Student: A histidine stands out in this site on the bacterial regulatory protein RecX, in a loop with a lysine on each side. The target sequence is MLHWIKKRTTLKSYARQLPLFLKKRYGKHKRYSAEEIKTSIQKAGFDNSFIEYAYAIFMSRTEFGGLKQKNQDIEDYDTLRKKIAKSFFSGNTSFTIHDVLESAFIPKK

The starting nanobody is QVQLVESGGALVQPGGSLRLSCAASGFTLGDGTMRWYRQAPGKEREWVAGMEFDDSYTSYEDSVKGRFTISRDDARNTVYLQMNSLKPEDTAVYYCNVLLDRSYWGQGTQVTVSS

Structure prediction before any mutation:
């Protein structure tokens, strides 16, 4: 599979499916921890190759900053959210967990 | 700096009630998530209930809905879990958790529901 196609497919699963798994496992919250996100990806069987994007969707800026401080190879929060917003939220980089859950309505499945 | 101390765990009979407390110190209220977890012997730790510090919403795991209530007292910097209609399957160590810049955990308090 081309890396570009795999990336888009994975990011779509993070934007459209993962929110429902997080809500079911941990309840509805404004944010989730890196551990909760990682665990949900693993148990749901999602590809984890692009996990920094899931972190950018579901963590606050402050919490992500702490993660990035310990692993400076990841892209910054705003860059990752801009890419997500362009693909899945009509360019709105201010999307919230509420917006994500509303759009996570899996098209008829 | 951030400290969480749970208390209130006890041995109770089925149908009984307990109130757990989580006394917090070393952080500023306003932006964060408070949660209760529990872990029974030989099982994974599981989420029980949560609230946002800004009171935007609370949520509960399905098996405790209607029986457990999360609340807080800002003057005492304390979060509570009121547990009613307790069942043997509620037996576990209960942990409070605060998600701020990272996850902070208390040491846990034992709840045992047994006849």
């Amino acid at each position: 599979m081309l890396h570009w196609i795999k990336k888009r497919t994975t990011l779509k699963s993070y934007a459209r499916q993962l929110p429902l798994f997080l809500k079911k496992r941990y309840g509805k919250h404004k944010r989730y921890s890196a551990e909760e996100i990682k665990t949900s990806i693993q148990k749901a069987g999602f590809d984890n190759s692009f996990i920094e994007y899931a972190y950018a969707i579901f963590m606050s800026r402050t919490e992500f900053g702490g993660l990035k401080q310990k692993n400076q190879d990841i892209e910054d929060y705003d860059t990752l959210r801009k890419k997500i917003a362009k693909s899945f939220f009509s360019g709105n980089t201010s999307f919230t967990i509420h917006d994500v859950l509303e759009s996570a309505f899996i098209p008829k499945k | 700096q951030v400290q969480l101390v749970e208390s209130g765990g006890a041995l109770v009979q089925p149908g009984g009630s307990l109130r757990l407390s989580c006394a917090a110190s070393g952080f500023t209220l306003g932006d964060g998530t408070m949660r209760w977890y529990r872990q029974a012997p030989g099982k994974e730790r599981e989420w029980v209930a949560g609230m946002e510090f800004d009171d935007s919403y609370t949520s509960y795991e399905d098996s405790v809905k209607g029986r457990f209530t999360i609340s807080r007292d800002d003057a005492r910097n304390t979060v509570y879990l009121q547990m009613n209609s307790l069942k043997p399957e509620d037996t576990a160590v209960y942990y409070c958790n605060v998600l701020l810049d990272r996850s902070y955990w208390g040491q846990g308090t034992q709840v045992t529901v047994s006849s």

How do they meet?

Tutor: All structures and outcomes here are computed rather than measured, so they may be mistaken. Numbering runs sequentially along each chain, without an antibody scheme. The binder's CDR1 and CDR2 meet the target's basic loop, Lys28, His29, Lys30 and Arg31, while CDR3 reaches Tyr32, Ser33 and Glu63. In the framework, Trp47, Tyr37 and Glu44 engage target Tyr26, Glu36 and Lys43, respectively.

Student: The first trial makes Y57H and L100P. In CDR2, Tyr57 hydrogen-bonds to the target backbone from Lys28 to Lys30; in CDR3, Leu100 grazes target Glu63. What happens?

Tutor: It ranks worse, with no reliable binding pose. Histidine may not reach as tyrosine does, or proline may distort CDR3.

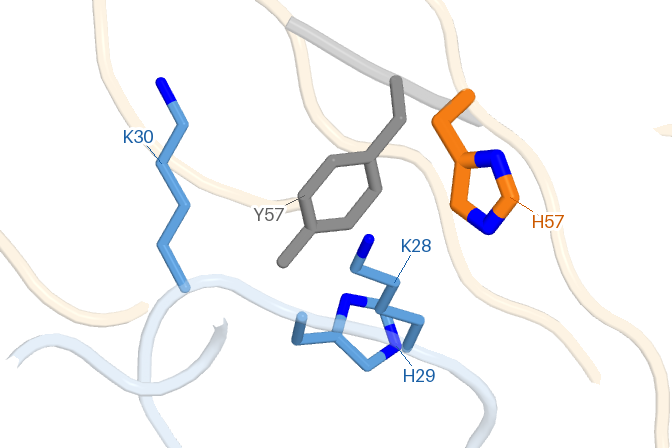
Y57H near target Lys28, His29 and Lys30, with the old side chain gray, the new one orange and target residues blue. Only one of the repeated predictions is pictured each time, with dashes for its possible hydrogen bonds; the discussion ignores those that don't recur across predictions.

Student: What about S59D, L100K and R102A? Ser59 in CDR2 brushes target Gly27 to His29, Leu100 grazes Glu63, and Arg102 in CDR3 has no lasting contact.

Tutor: Computed binding goes up, and this becomes the working design. Asp59 rests against target Gly27 and hydrogen-bonds to the Lys28 backbone, while Lys100 and Ala102 make only light contact. An acid plausibly suits this basic loop, though the three mutations share the credit.

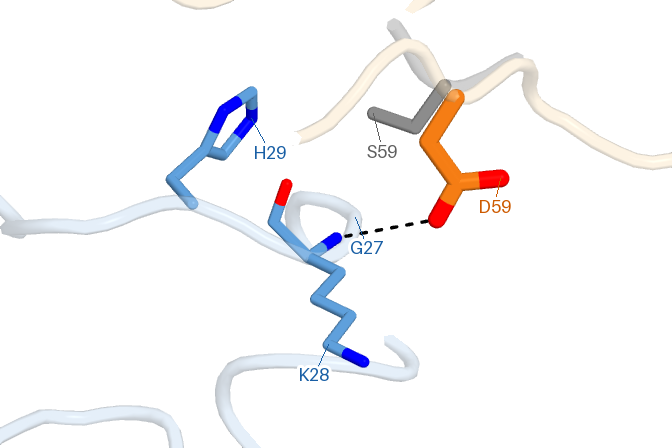
S59D beside target Gly27, Lys28 and His29.

Student: Next come F53L and Y57E in CDR2. Phe53 makes no regular contact, and Tyr57 lies along target Lys28 to Lys30.

Tutor: The ranking is about level, so neither is kept. Glu57 only skims target Lys30. Binder Asp31 and Asp55 gain salt bridges to target Arg31 and Lys30, perhaps offsetting lost packing and hydrogen bonds.

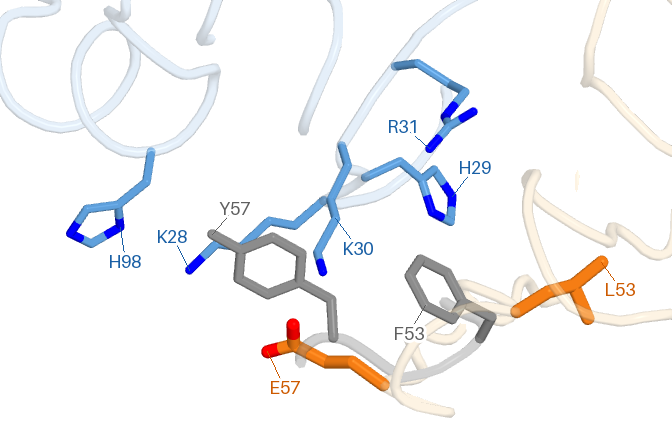
Y57E and F53L with target Lys28 to Arg31.

Student: And G50L, E52S and D54A, all in CDR2? Gly50 grazes target His29. Glu52 lies against His29 and Lys30 and hydrogen-bonds to the latter's backbone, while Asp54 forms a salt bridge with Lys30.

Tutor: Computed binding goes down sharply, and no dependable pose emerges. Removing both acids beside target Lys30 could explain it, as could crowding from leucine.

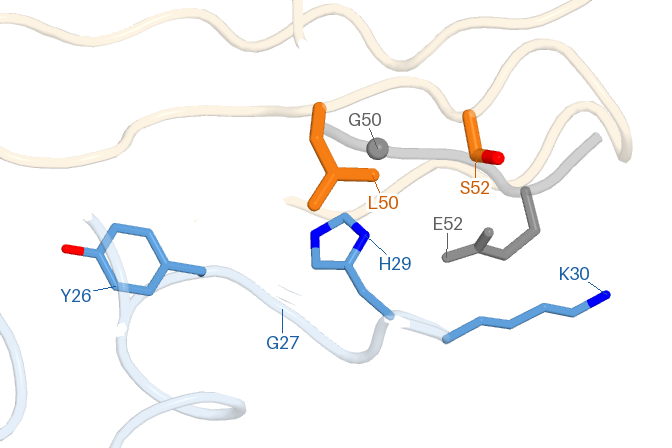
E52S and G50L near target His29 and Lys30.

Student: Take R35Y, L99Y and D101H. Arg35 in CDR1 contacts target His29, the Arg31 backbone and, through a salt bridge, Glu36. In CDR3, Leu99 nestles against target Arg31 to Ser33 and Glu63, and Asp101 against Thr62.

Tutor: That ranks far worse, with the placement uncertain. Tyrosine cannot reproduce arginine's salt bridge, and a ring may fit Leu99's space poorly.

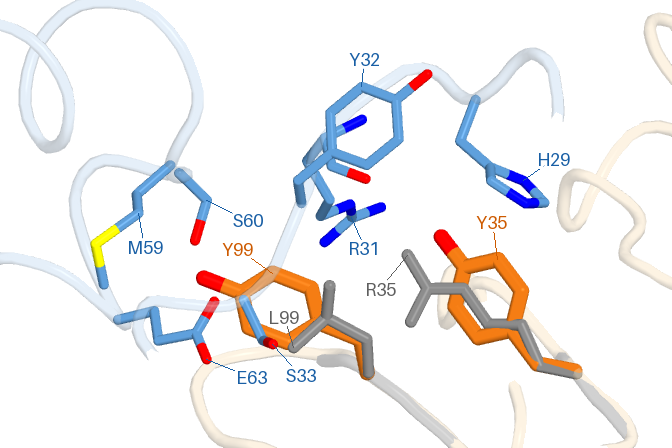
L99Y and R35Y, overlaid on the earlier pose, near target His29, Arg31, Tyr32 and Glu63.

Student: How do Y57N, L99P and A102V fare? Tyr57 lines the target's basic loop, Leu99 sits by target Tyr32, and Ala102 brushes Glu63.

Tutor: They rank far worse and give no trustworthy pose. Proline might both bend CDR3 and sacrifice leucine's packing.

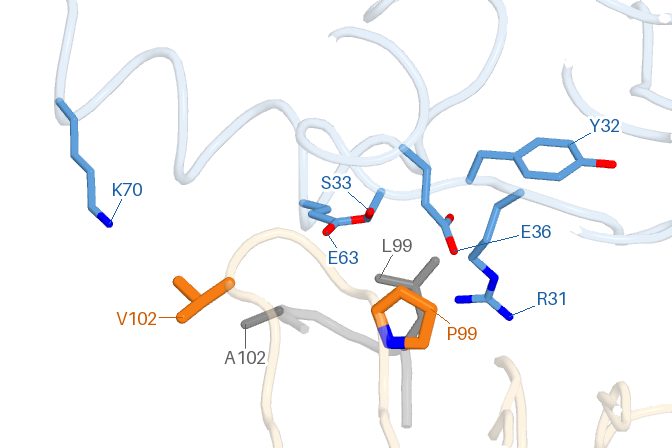
L99P and A102V, overlaid on the earlier pose, near target Tyr32, Ser33 and Glu63.

Student: Suppose we pair E52Q and Y57N, where both old residues touch target His29 and Lys30.

Tutor: Computed binding goes down steeply, leaving the pose unresolved. Glutamine keeps glutamate's shape without its charge, so charge may matter here, but Y57N could also be responsible.

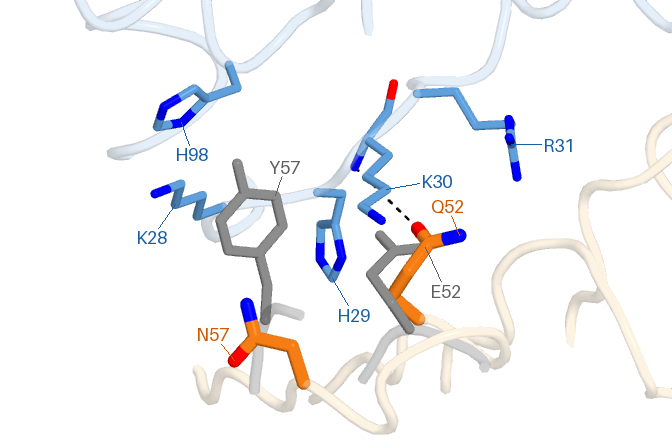
E52Q and Y57N beside target Lys28 to Arg31.

Student: What of G50T, E52D and L99I? Gly50 and Glu52 adjoin target His29, and Leu99 meets Arg31 to Ser33.

Tutor: This ranks far worse, without a credible pose. The acid and the greasy side chain both survive, so reach, branching or added bulk at position 50 may be the trouble.

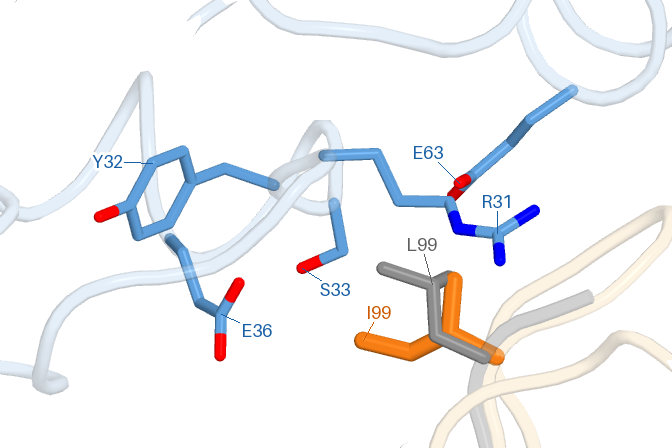
L99I near target Arg31, Tyr32 and Ser33.

Student: Now R35Y, Y57R and D59N. Arg35 pairs with target Glu36, Tyr57 flanks the basic loop, and Asp59 bonds to the Lys28 backbone.

Tutor: Computed binding goes down a long way, and no pose is convincing. A salt bridge partner disappears, and CDR2 becomes more positive beside the target's lysines, which probably repels them.

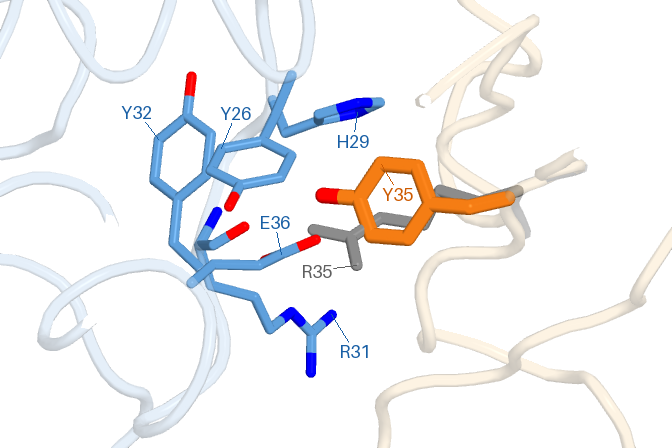
R35Y, overlaid on the earlier pose, near target His29, Arg31 and Glu36.

Student: And G50L, F53L and Y57P? Gly50 skims target His29, Phe53 has no lasting partner, and Tyr57 covers Lys28 to Lys30.

Tutor: The variant ranks far worse and has no settled pose. F53L was tolerated alongside Y57E, so leucine's bulk at 50 or proline's rigid backbone is the likelier cause.

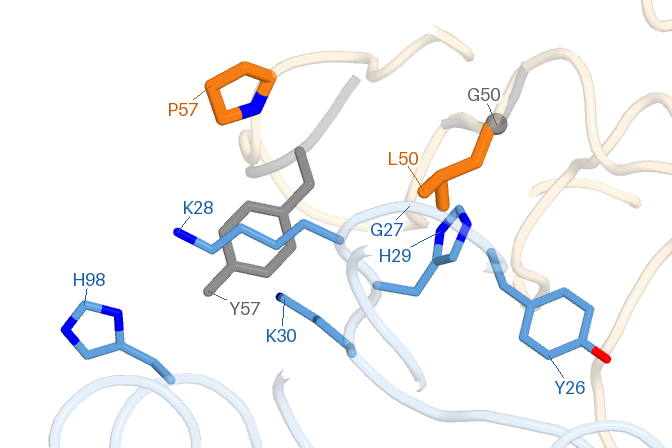
Y57P and G50L, overlaid on the earlier pose, near target Gly27 to Lys30.

Student: Consider G50N with E52Q. Gly50 again borders target His29, and Glu52 holds the Lys30 backbone.

Tutor: Down goes computed binding, by a large margin, with no reliable placement. Added bulk and lost charge are both plausible causes.

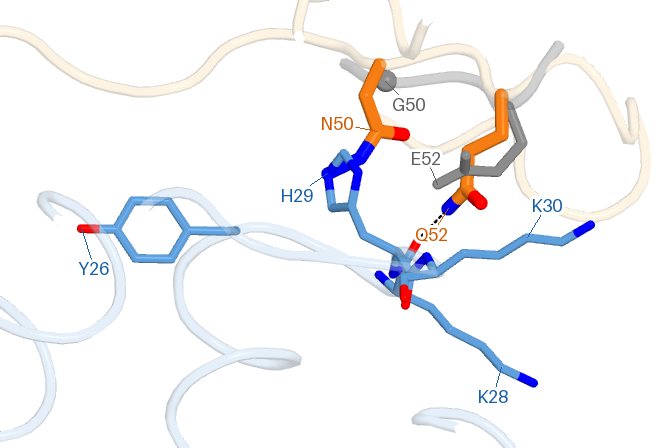
E52Q and G50N near target His29 and Lys30.

Student: What do T33S and S56G do? Thr33 in CDR1 leans on target His29 and hydrogen-bonds to Arg31; Ser56 in CDR2 grazes Lys30.

Tutor: The pair ranks better and joins the working design. Ser33 of the binder only brushes target Arg31, Gly56 loses contact, and Tyr57 and Asp59 give up some packing. Binder Asp55 gains a salt bridge to target Lys30. Smaller residues may let the loops resettle, though the contacts explain little.

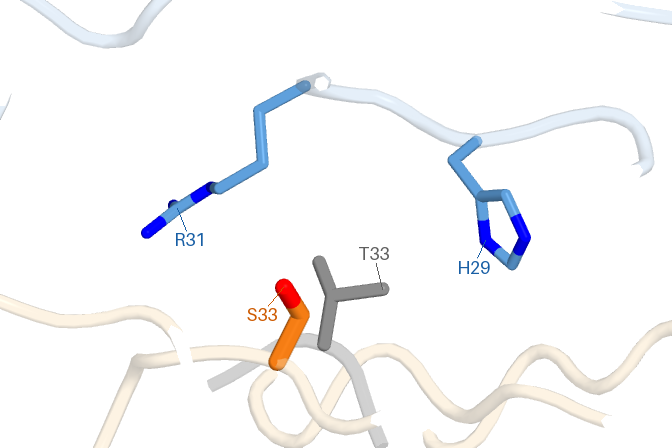
T33S beside target His29 and Arg31.

Student: Then S33I, D101G and S103T? Binder Ser33 lightly touches target Arg31, while Asp101 and Ser103 in CDR3 skim Glu63.

Tutor: Computed binding goes down heavily. Yet Ile33 presses against target His29 and Arg31, and Gly101's backbone bonds to Glu63. Binder Arg35 loses its hydrogen bond to the Arg31 backbone, so isoleucine may disturb its neighbour. New contacts need not mean a better design.

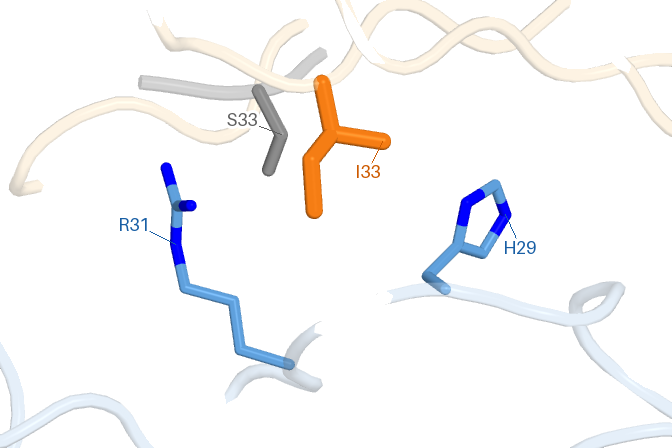
S33I against target His29 and Arg31.

Student: How about G50Q and Y57N? Gly50 grazes target His29, and Tyr57 now rests only on Lys28.

Tutor: They rank far worse, and the pose is in doubt. Every replacement of Gly50 so far accompanies a large drop, suggesting little room there, though none comes alone.

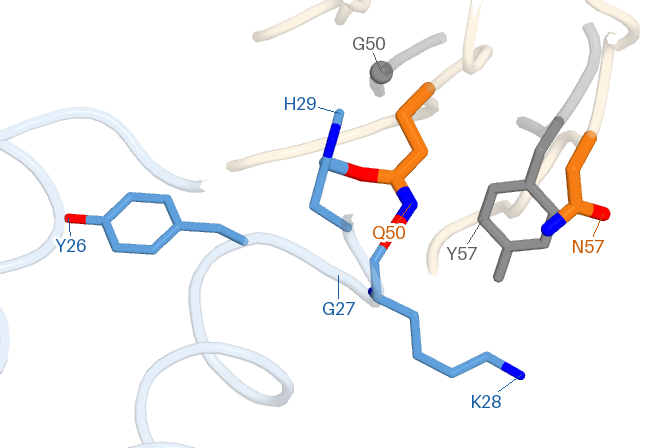
G50Q and Y57N near target Gly27, Lys28 and His29.

Student: Next are G30D, Y57E and A102R. Gly30 in CDR1 has no regular contact, Tyr57 leans on target Lys28, and Ala102 brushes Glu63.

Tutor: Computed binding goes up, and all three enter the working design. Neither new acid makes a lasting contact, Arg102 only grazes target Glu63, and binder Arg35 gains packing against Glu36. Longer-range attraction to the basic loop may help, but no single mutation can be credited.

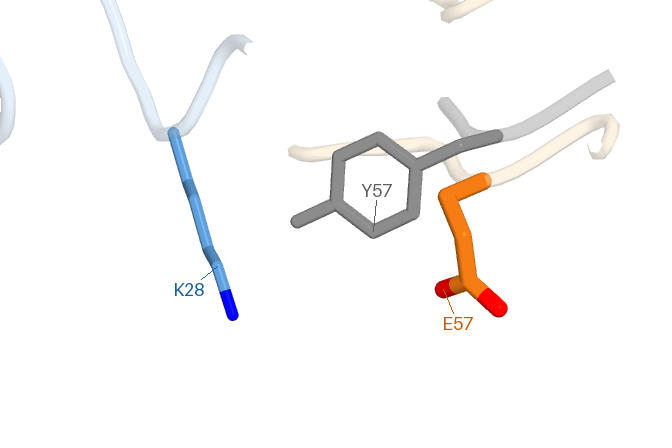
Y57E near target Lys28.

Student: What follows from G50T, L99F and K100R? Gly50 borders target His29, Leu99 sits against Tyr32 and Ser33, and Lys100 skims Ser60.

Tutor: A far worse ranking, with no believable pose. K100R keeps the charge, so crowding at 50 or 99 seems more likely.

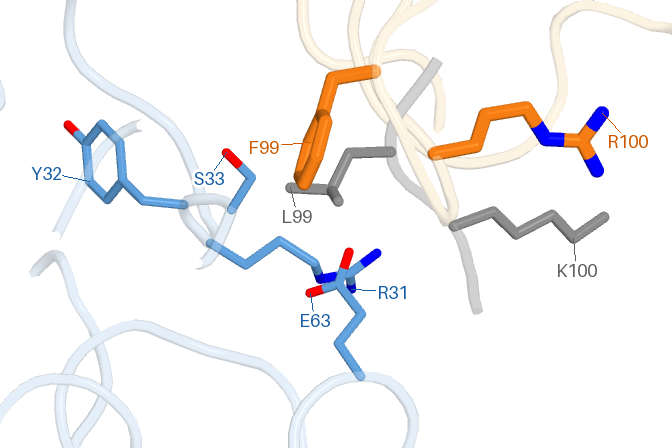
L99F and K100R near target Tyr32, Ser33 and Glu63.

Student: And E57Y with D59S? Glu57 has no fixed partner, while Asp59 touches target Gly27 and bonds to the Lys28 backbone.

Tutor: This ranks worse. Tyr57 regains its packing with target Lys28, but Ser59 loses the hydrogen bond. That loss, or having less negative charge, probably outweighs the ring's contact.

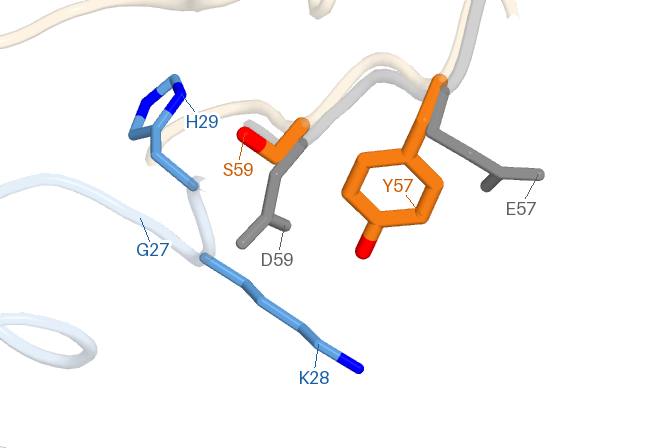
D59S and E57Y beside target Gly27, Lys28 and His29.

Student: What about G50L, D59K and L99I? Gly50 grazes target His29, Asp59 holds the Lys28 backbone, and Leu99 meets Tyr32 and Ser33.

Tutor: Computed binding goes down greatly, with no secure pose. Lysine would face a positive loop, and the other two mutations may fit badly.

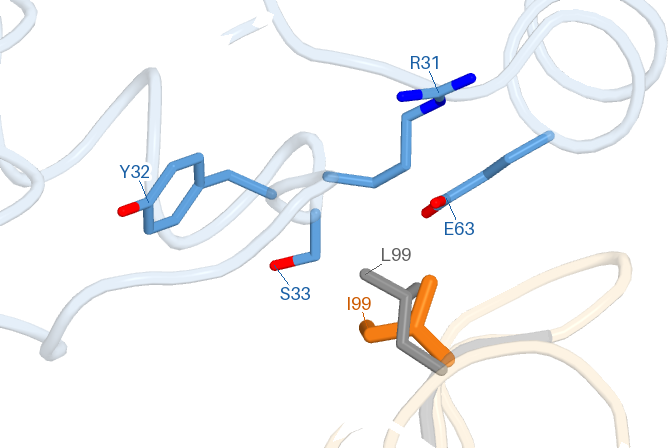
L99I, overlaid on the earlier pose, near target Arg31, Tyr32 and Ser33.

Student: Which design comes out best?

Tutor: The working design carrying G30D, T33S, S56G, Y57E, S59D and L100K, with Arg102 restored. It ranks far better than the start, and its predicted interface is moderately confident. Its sequence is QVQLVESGGALVQPGGSLRLSCAASGFTLDDGSMRWYRQAPGKEREWVAGMEFDDGETDYEDSVKGRFTISRDDARNTVYLQMNSLKPEDTAVYYCNVLKDRSYWGQGTQVTVSS

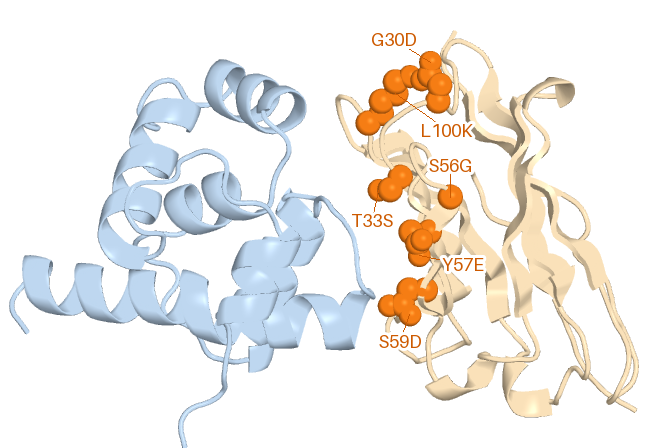
The final complex, target pale blue and binder pale orange, with side chains that differ from the start as orange spheres.

Student: So what does this target want?

Tutor: The predictions favor an acidic CDR2 facing the target's basic loop: Glu52 at His29 and Lys30, Asp54 and Asp55 at Lys30, and Asp59 at Gly27 and Lys28. Position 57 accepts tyrosine or glutamate. They also favor keeping binder Arg35 at target Glu36, Leu99 against Tyr32 and Ser33, Asp101 by Thr62, and small residues at binder positions 33 and 50. Framework Tyr37, Trp47 and Glu44 hold target Tyr26, Glu36, Arg25 and Lys43, though no trial varies them.

They argue against positive charge or lost acids in CDR2, prolines at the interface, bulk at 50 and reshaping Leu99. Since the mutations always come in groups, each preference remains an inference.